# Reshaping a minibinder against the response regulator MprA

The starting design was a 64-residue minibinder directed at the response regulator MprA from Gammaproteobacteria. All structures and changes in binding described here were computed, and none was measured.

Target sequence: MSINALLIEDDSDLAEAIADYMELDGFEFDFAYNGSAGLNLALEGRYDIILTDINMPKIDGLDVCQSLRHQGVTTPILMLTARDTLQDKIAGFEVGSDDYLVKPFAMEELKVRLMALIRRSQGSVTSLSVADLKLDLDKHQALRDGKLLRLSPVCWRMLVMLVRNSPNVVSKAKLEEAWEDEMPSSDSVKAHLFKLRQVVDAPFDSKLIHTVHGIGVVLHEEPS

Starting binder sequence: MRRRNLPYERREERSPADRLFARAFRALVEAMGGSSLDVYFVLRIWRALRRGDYAEIERLRRER

Structure prediction before any mutation:
């Protein structure tokens, strides 16, 4: 049970201090030392939470948040700010940030706020869908055309990953993350994808799971 | 040996020794009844000291 976090902060000592404190509580941090790198990582990766400093040169934290929201990223974002001004709060609200914390801050207060944002995000997203495929994240259930799909825990996690990333291609390395406490192998991924297709695609008229040769696997509705 | 020129750092690239020291400092401050605001400053001062960045240490002391 780890929390994947992205920290966008040009002060590397602060970034490392935050990560060092939080890793004892199950957080795992990637760092971006400027807004441009932060945008690239946030769009490329799958994070449970994003922390960003507001005051950064060139692309600041408000620019990052605005760009991510415009691209449909709903990951909760907490802003770190040097001042608790009304103008900073209004600007952050307008670009779609979720919370703020003024520096210097108590590390425990940061943790409490991050956990609250993560809980709220998880509680508000209870279902996902692509075409006639519907996932209930609370019940760990998948329905296709109203029919309940029988999935192993690994196949369930793979399916959630594919649906969350739809219509983007998911690499084999990324799919291996579905084996939380297990050591994946290339044969294991291939075997589970076969099982997943037998449950998700084979009984139905249309196929949702597609191999993109040399790149990975994608779940999407083919154009009719 | 860490590469400091990249504009990002993945979590698997972070130093195990730094993690160990940070865990020890957090545990010590908490065991002595210190606040997590104290941890904020202690971890940052320690890292600045390791780099020899005495201007940063002085800045952090004034901020506190």
């Amino acid at each position: 049970m780890s929390i994947n976090a992205l920290l966008i902060e040009d002060d590397s000592d602060l970034a490392e201090a935050i990560a060092d404190y939080m890793e004892l509580d199950g957080f795992e941090f990637d760092f971006a030392y400027n807004g441009s790198a932060g945008l690239n990582l946030a769009l490329e990766g799958r994070y449970d939470i994003i922390l960003t400093d507001i005051n950064m040169p060139k692309i600041d934290g408000l620019d990052v948040c605005q760009s991510l929201r415009h691209q449909g990223v709903t990951t909760p974002i907490l802003m770190l700010t040097a001042r608790d001004t009304l103008q900073d709060k209004i600007a952050g609200f307008e670009v779609g940030s979720d919370d703020y914390l003024v520096k210097p801050f108590a590390m425990e207060e940061l943790k409490v706020r991050l956990m609250a944002l993560i809980r709220r995000s998880q509680g508000s997203v209870t279902s996902l869908s692509v075409a006639d495929l519907k996932l209930d994240l609370d019940k760990h259930q998948a329905l296709r055309d109203g029919k309940l799909l029988r999935l192993s825990p690994v196949c369930w996690r793979m399916l959630v990953m594919l649906v969350r990333n739809s219509p983007n291609v998911v690499s084999k390395a990324k799919l291996e993350e579905a084996w939380e406490d297990e050591m994946p192998s290339s044969d294991s991924v291939k075997a589970h994808l076969f099982k997943l297709r037998q449950v998700v695609d084979a009984p139905f008229d249309s196929k949702l799971i597609h191999t993109v040769h040399g790149i990975g696997v994608v779940l999407h509705e083919e154009p009719s | 040996m860490r590469r400091r020129n990249l504009p990002y750092e993945r979590r698997e690239e972070r130093s195990p020794a730094d993690r160990l020291f940070a865990r020890a400092f957090r545990a010590l401050v908490e065991a002595m009844g210190g606040s997590s605001l104290d941890v904020y400053f202690v971890l940052r001062i320690w890292r600045a000291l390791r780099r020899g960045d005495y201007a940063e240490i002085e800045r952090l002391r004034r901020e506190r």

The binder's N-terminal loop ran along a target strand, with backbone hydrogen bonds to target Phe31 and Tyr33. Its first two helices lay against the target helix bearing Asp13, Glu16, Asp20 and Tyr21, and the turn between them reached target Pro104 to Glu108. Much of this surface was acidic and was met by binder arginines. Each new design was made from the running best and compared with it.

## 1. Arg26Glu

Binder Arg26, in the first helix, rested on target Tyr21 and Leu24, hydrogen-bonded to the Tyr21 backbone and formed a salt bridge with Asp25, while lying near the like-charged Lys111. Computed against the starting design, Arg26Glu was flat for binding and was not kept. The glutamate still touched and hydrogen-bonded to target Tyr21, but lost the salt bridge and approached target Glu108. One repulsion may simply have replaced another.

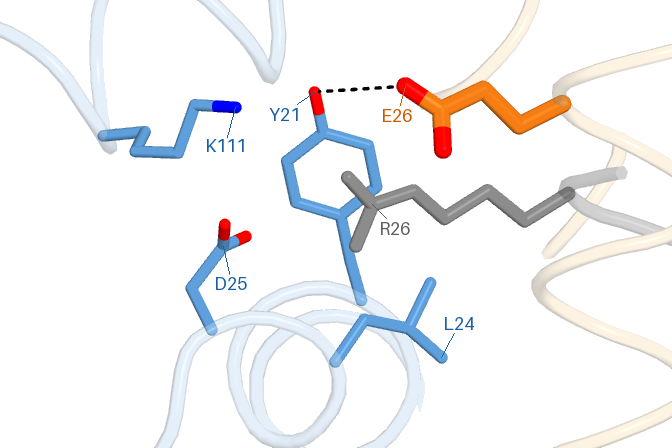
Arg26Glu beside target Tyr21, Leu24, Asp25 and Lys111, with the old side chain gray, the new one orange and target residues blue. Throughout, dashed lines are the polar contacts of just the one model drawn; the discussion ignores those that don't recur across predictions.

## 2. Met1Ser + Asp38Ser

Neither binder Met1, at the chain's start, nor Asp38, just before the second helix, had a steady target contact. The change was predicted to help binding plainly, and this design became the running best. The serines made no steady contacts either, but the pose shifted and binder Phe25 reached target Ala17. Removing a negative charge might suit so acidic a target, although the contacts did not explain the gain.

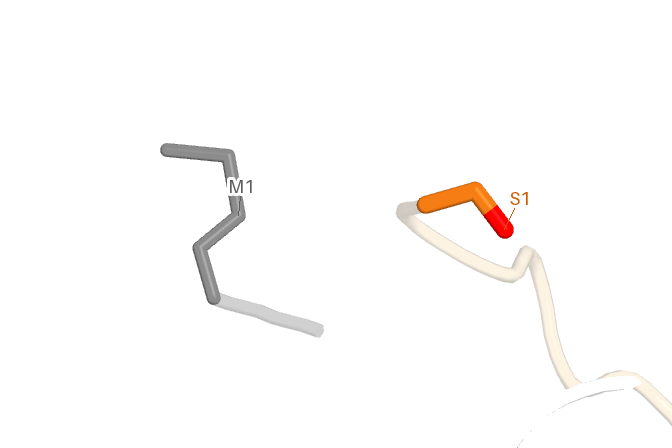
Met1Ser, with the old binder laid onto the new pose and no target residue close enough to be drawn.

## 3. Trp46Tyr

Binder Trp46, in the second helix, had no consistent contact with the target. On the matter of Trp46Tyr, predicted binding improved greatly, and the mutation was carried forward. In a shifted pose, the tyrosine lay against target Asp13, Glu16 and Ala17 and hydrogen-bonded to Glu16. Its smaller ring probably fitted this helix face better, while its hydroxyl offered the carboxylate a partner.

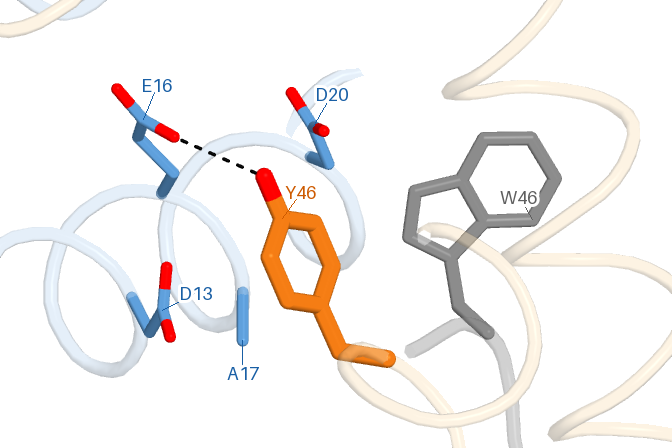
Trp46Tyr near target Asp13, Glu16, Ala17 and Asp20, with the old binder laid onto the new pose.

## 4. Val39Ala

Binder Val39, at the start of the second helix, nestled among target Ile18, Phe105 and Met107 and shared a backbone hydrogen bond with Phe105. Computed against the running best, Val39Ala was strongly negative for binding and was discarded. The pose moved, and alanine touched only target Met107. A lone methyl group was probably too small to fill this hydrophobic pocket.

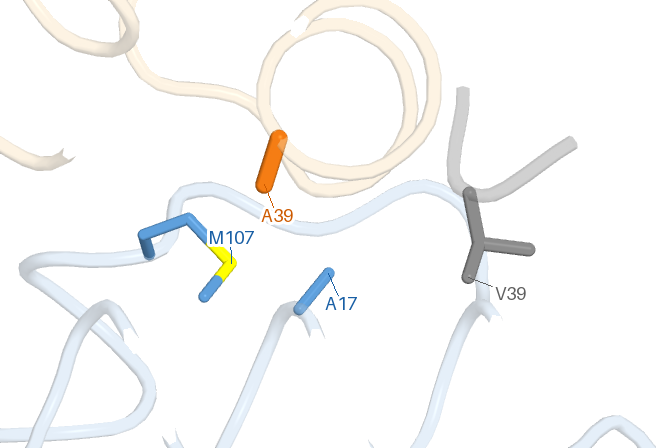
Val39Ala near target Ala17 and Met107, with the old binder laid onto the new pose.

## 5. Pro7Ile + Tyr40Ile

Binder Pro7, in the N-terminal loop, touched target Ala37 and made a backbone hydrogen bond with Tyr33, while binder Tyr40 leaned on target Pro104. The change was predicted to hurt binding severely and was dropped. In an altered pose, Ile7 only grazed target Phe31, and Ile40 met target Leu14 instead of Pro104. Losing either the backbone pairing or the aromatic contact could have been responsible.

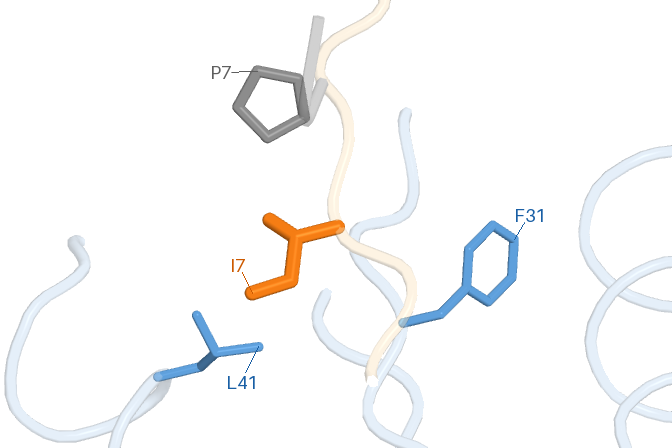
Pro7Ile near target Phe31 and Leu41, with the old binder laid onto the new pose.

## 6. Arg19Asn + Tyr46Glu

Binder Arg19, in the first helix, formed salt bridges with target Glu23 and Glu28, and binder Tyr46 held its place against target Asp13, Glu16 and Ala17. For this pair, predicted binding plainly suffered, and the running best stood. Asn19 merely brushed target Glu23 and Leu24, while Glu46 sat close to the like charges of target Glu16 and Asp20. Both mutations plausibly worsened the charge match.

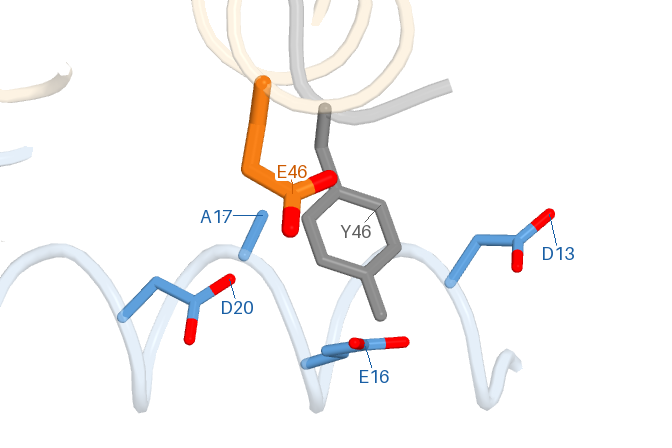
Tyr46Glu beside target Asp13, Glu16, Ala17 and Asp20.

## 7. Arg47Ser

Binder Arg47, in the second helix, made salt bridges with target Asp11 and Asp13. Computed against the running best, Arg47Ser was plainly negative for binding and was set aside. Serine had no steady target contact. The acidic pair appeared to favor a long, positively charged partner.

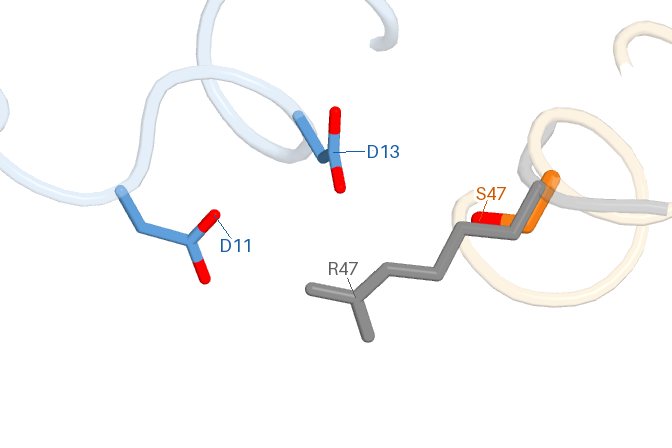
Arg47Ser near target Asp11 and Asp13.

## 8. Arg10Lys + Arg14Pro

In the binder's N-terminal loop, Arg10 lay against target Asp30 and paired with Glu44, while Arg14 paired with target Asp20 and Glu23. The change was predicted to hurt binding greatly and was not retained. The pose shifted, leaving Lys10 touching target Asp30 and Pro14 touching target Glu23, both without salt bridges. The lost ion pairs were a likely cause, and proline may also have constrained the loop.

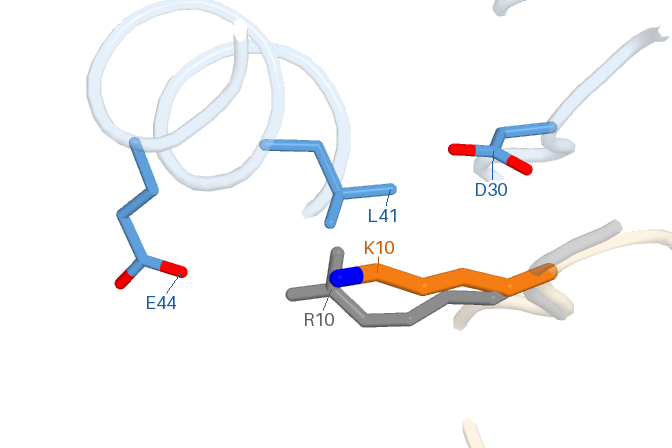
Arg10Lys near target Asp30, Leu41 and Glu44.

## 9. Leu37Tyr + Val39Lys

Binder Leu37, in the turn before the second helix, shared a backbone hydrogen bond with target Met107, and binder Val39 occupied the adjacent hydrophobic pocket. On the matter of these mutations, predicted binding suffered heavily, so neither was kept. Tyr37 bonded instead to the backbone of target Phe105 and touched Ala106. Lys39 gave up the valine's contacts, meeting target Leu14 and approaching the like-charged Lys103. A charged residue probably suited the pocket poorly, though the tyrosine may have contributed.

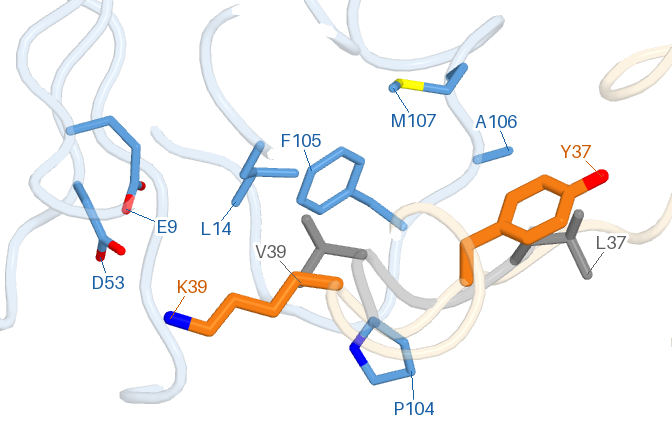
Leu37Tyr + Val39Lys near target Leu14, Pro104, Phe105, Ala106 and Met107, with the old binder laid onto the new pose.

## 10. Arg3Phe + Tyr8Val

Near the binder's N-terminus, Arg3 hydrogen-bonded to target Ser12 and formed a salt bridge with Glu16, while Tyr8 touched target Leu41. Computed against the running best, the pair was flat for binding and was not adopted. Phe3 only skimmed target Glu16 and Tyr33, whereas Val8 kept target Leu41 and added Ala32. The arginine's contacts may have mattered little, or the valine may have offset their loss.

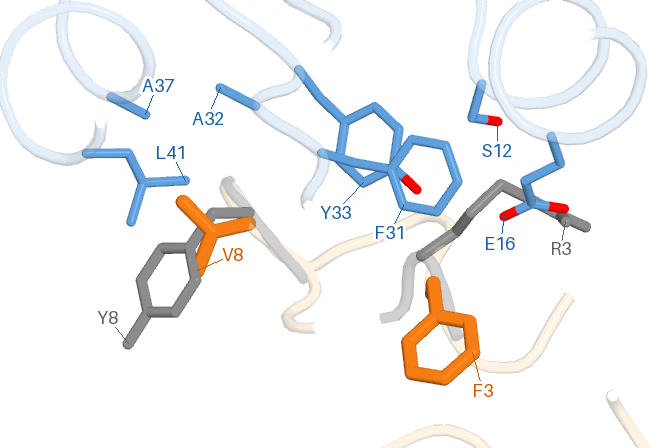
Arg3Phe + Tyr8Val near target Ser12, Glu16, Ala32, Tyr33 and Leu41.

## 11. Pro7Glu + Ser35Gly

Binder Pro7 touched target Ala37 and paired with the Tyr33 backbone. Binder Ser35, in the turn between the first two helices, touched target Glu108 and hydrogen-bonded through its backbone to Tyr21, Met107 and Glu108. The change was predicted to help binding plainly, giving a new running best. Glu7 and Gly35 preserved these hydrogen bonds but shed the other contacts. Glycine may have eased the turn, but no new contact accounted for the gain, and neither mutation was tested alone.

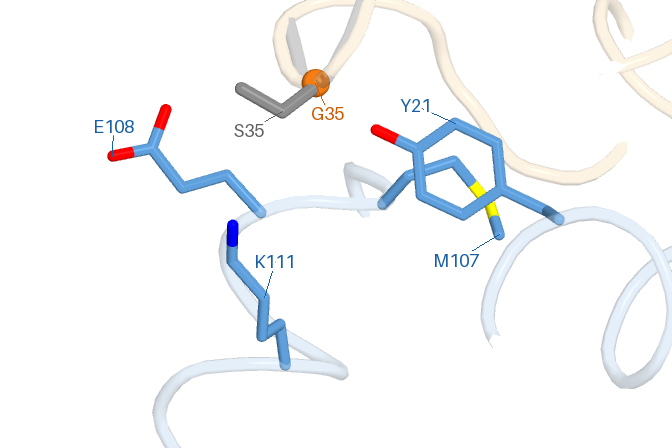
Ser35Gly beside target Tyr21, Met107, Glu108 and Lys111.

## 12. Glu9Val + Val39Ala

Binder Glu9 lay on target Phe31, paired with its backbone and hydrogen-bonded to Tyr33, close to the like-charged Glu16. Binder Val39 contacted target Ile18, Pro104, Phe105 and Met107. For this combination, predicted binding plainly suffered, and the running best was retained. Val9 kept the backbone bond and touched target Phe31 and Tyr33, while Ala39 held only target Phe105. Given design 4, the underfilled pocket was the likelier cause.

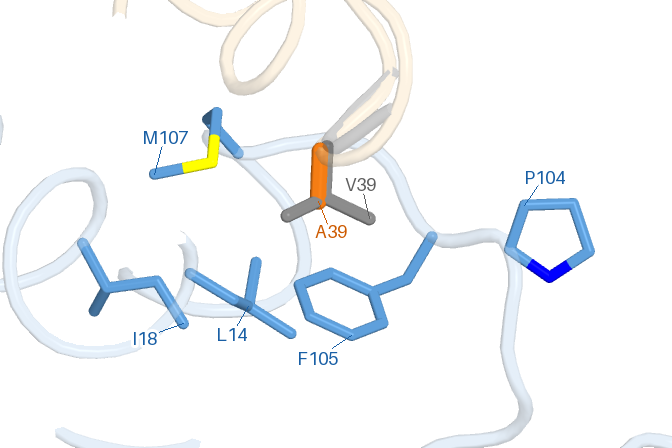
Val39Ala beside target Leu14, Ile18, Pro104, Phe105 and Met107.

## 13. Glu9Val + Arg11Phe

Binder Glu9 engaged target Phe31 and Tyr33, while binder Arg11 formed a salt bridge with target Glu28 and bonded through its backbone to Asp30. Computed against the running best, this design was flat for binding and was not taken forward. Both backbone bonds survived, with Val9 touching target Tyr33 and Phe11 lying against target Glu23 and Glu28. This stretch seemed to depend more on its backbone than on these side chains.

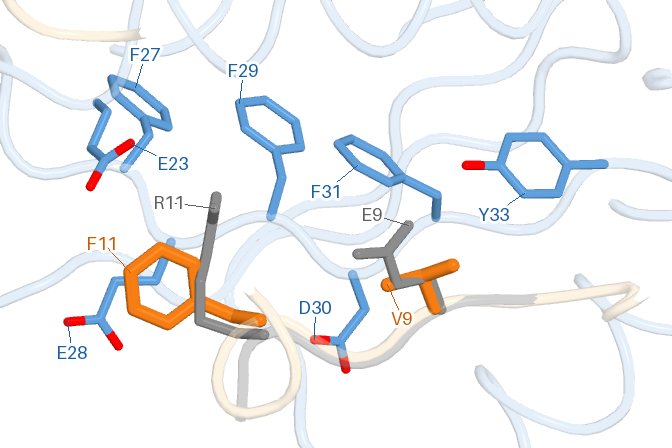
Glu9Val + Arg11Phe beside target Glu23, Glu28, Asp30, Phe31 and Tyr33.

## 14. Arg11Phe + Val39Ala

Binder Arg11 engaged target Glu28 and Asp30, and binder Val39 filled the pocket beside target Phe105. The change was predicted to hurt binding severely and was discarded. Phe11 kept the backbone bond without the salt bridge, and Ala39 again held only target Phe105. Since Phe11 had been tolerated in design 13, the alanine probably carried most of the loss.

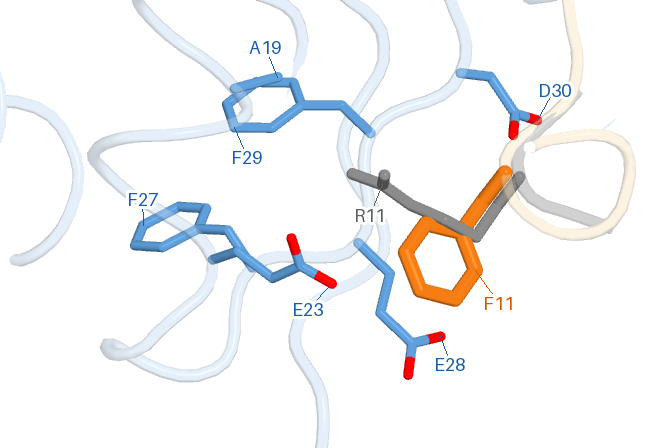
Arg11Phe near target Glu23, Phe27, Glu28, Phe29 and Asp30.

## 15. Glu9Leu + Arg19Asn

Binder Glu9 contacted target Phe31 and Tyr33, and binder Arg19 bridged target Glu23 and Glu28. On the matter of this pair, predicted binding plainly suffered, and neither mutation was kept. Leu9 retained the backbone bond and touched both target rings, but Asn19 had no steady partner. The lost salt bridges were the likelier cause, consistent with design 6, although Arg19Asn was never isolated.

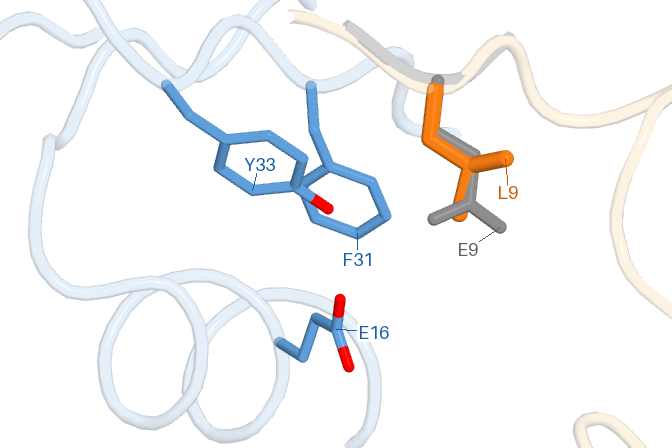
Glu9Leu beside target Glu16, Phe31 and Tyr33.

## 16. Arg3Tyr

In the running best, binder Arg3 no longer had a steady target contact. Computed against that design, Arg3Tyr was flat for binding and was not adopted. Tyrosine found no partner either. Together with design 10, this suggested that position 3 contributed little.

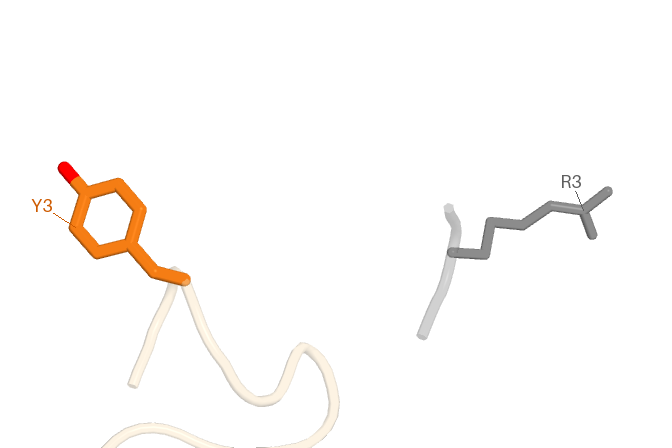
Arg3Tyr, with the old binder laid onto the new pose and no target residue near enough to be drawn.

## 17. Arg11Gln + Arg47Tyr

Binder Arg11 engaged target Glu28 and Asp30, while binder Arg47 paired with target Asp11 and Asp13. The change was predicted to hurt binding plainly and was dropped. Gln11 kept only the backbone bond to target Asp30, and Tyr47 touched and hydrogen-bonded to target Asp13 alone. In line with design 7, a neutral residue at position 47 probably could not replace the salt bridges, though the glutamine may have shared the cost.

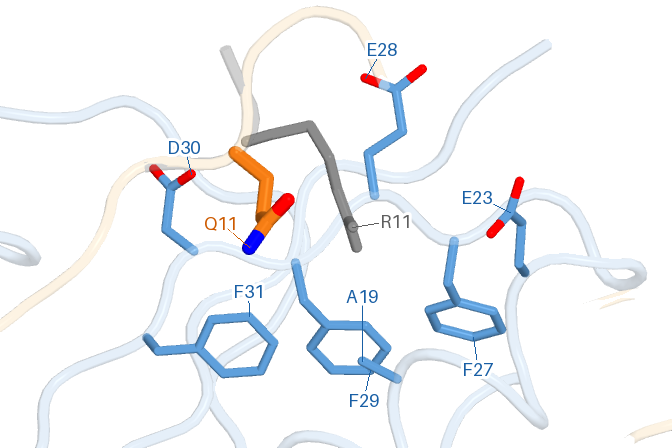
Arg11Gln near target Glu23, Glu28, Phe29, Asp30 and Phe31.

## The final design and what the target favored

The best overall was design 11, carrying Met1Ser + Pro7Glu + Ser35Gly + Asp38Ser + Trp46Tyr. It was predicted to bind far better than the starting design, and its interface was modelled with confidence.

Final binder sequence: SRRRNLEYERREERSPADRLFARAFRALVEAMGGGSLSVYFVLRIYRALRRGDYAEIERLRRER

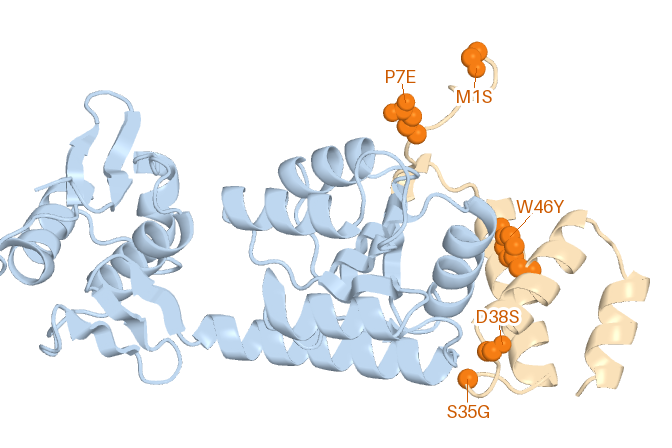
The final complex, with the target pale blue, the binder pale orange and side chains that differ from the start shown as orange spheres.

The predictions favored a hydrophobic anchor supported by positive charges. The clearest single-mutation evidence supported valine at binder position 39, filling the pocket of target Ile18, Pro104, Phe105 and Met107; tyrosine at 46, hydrogen-bonding to target Glu16; and arginine at 47, facing target Asp11 and Asp13. Paired mutations suggested, less directly, keeping binder Arg10, Arg14 and Arg19 opposite the target's other acidic residues.

Backbone hydrogen bonds tied binder positions 7, 9 and 11 to target Tyr33, Phe31 and Asp30, and positions 35, 37 and 39 to the region from target Phe105 to Glu108. Side chains appeared more negotiable at binder positions 3, 8, 9, 11 and 26. The predictions argued against shrinking binder position 39 or removing the positive charge at 47 and, more tentatively, against placing a charge in the hydrophobic pocket, an acid at 46, or any substitution that breaks the backbone pairing.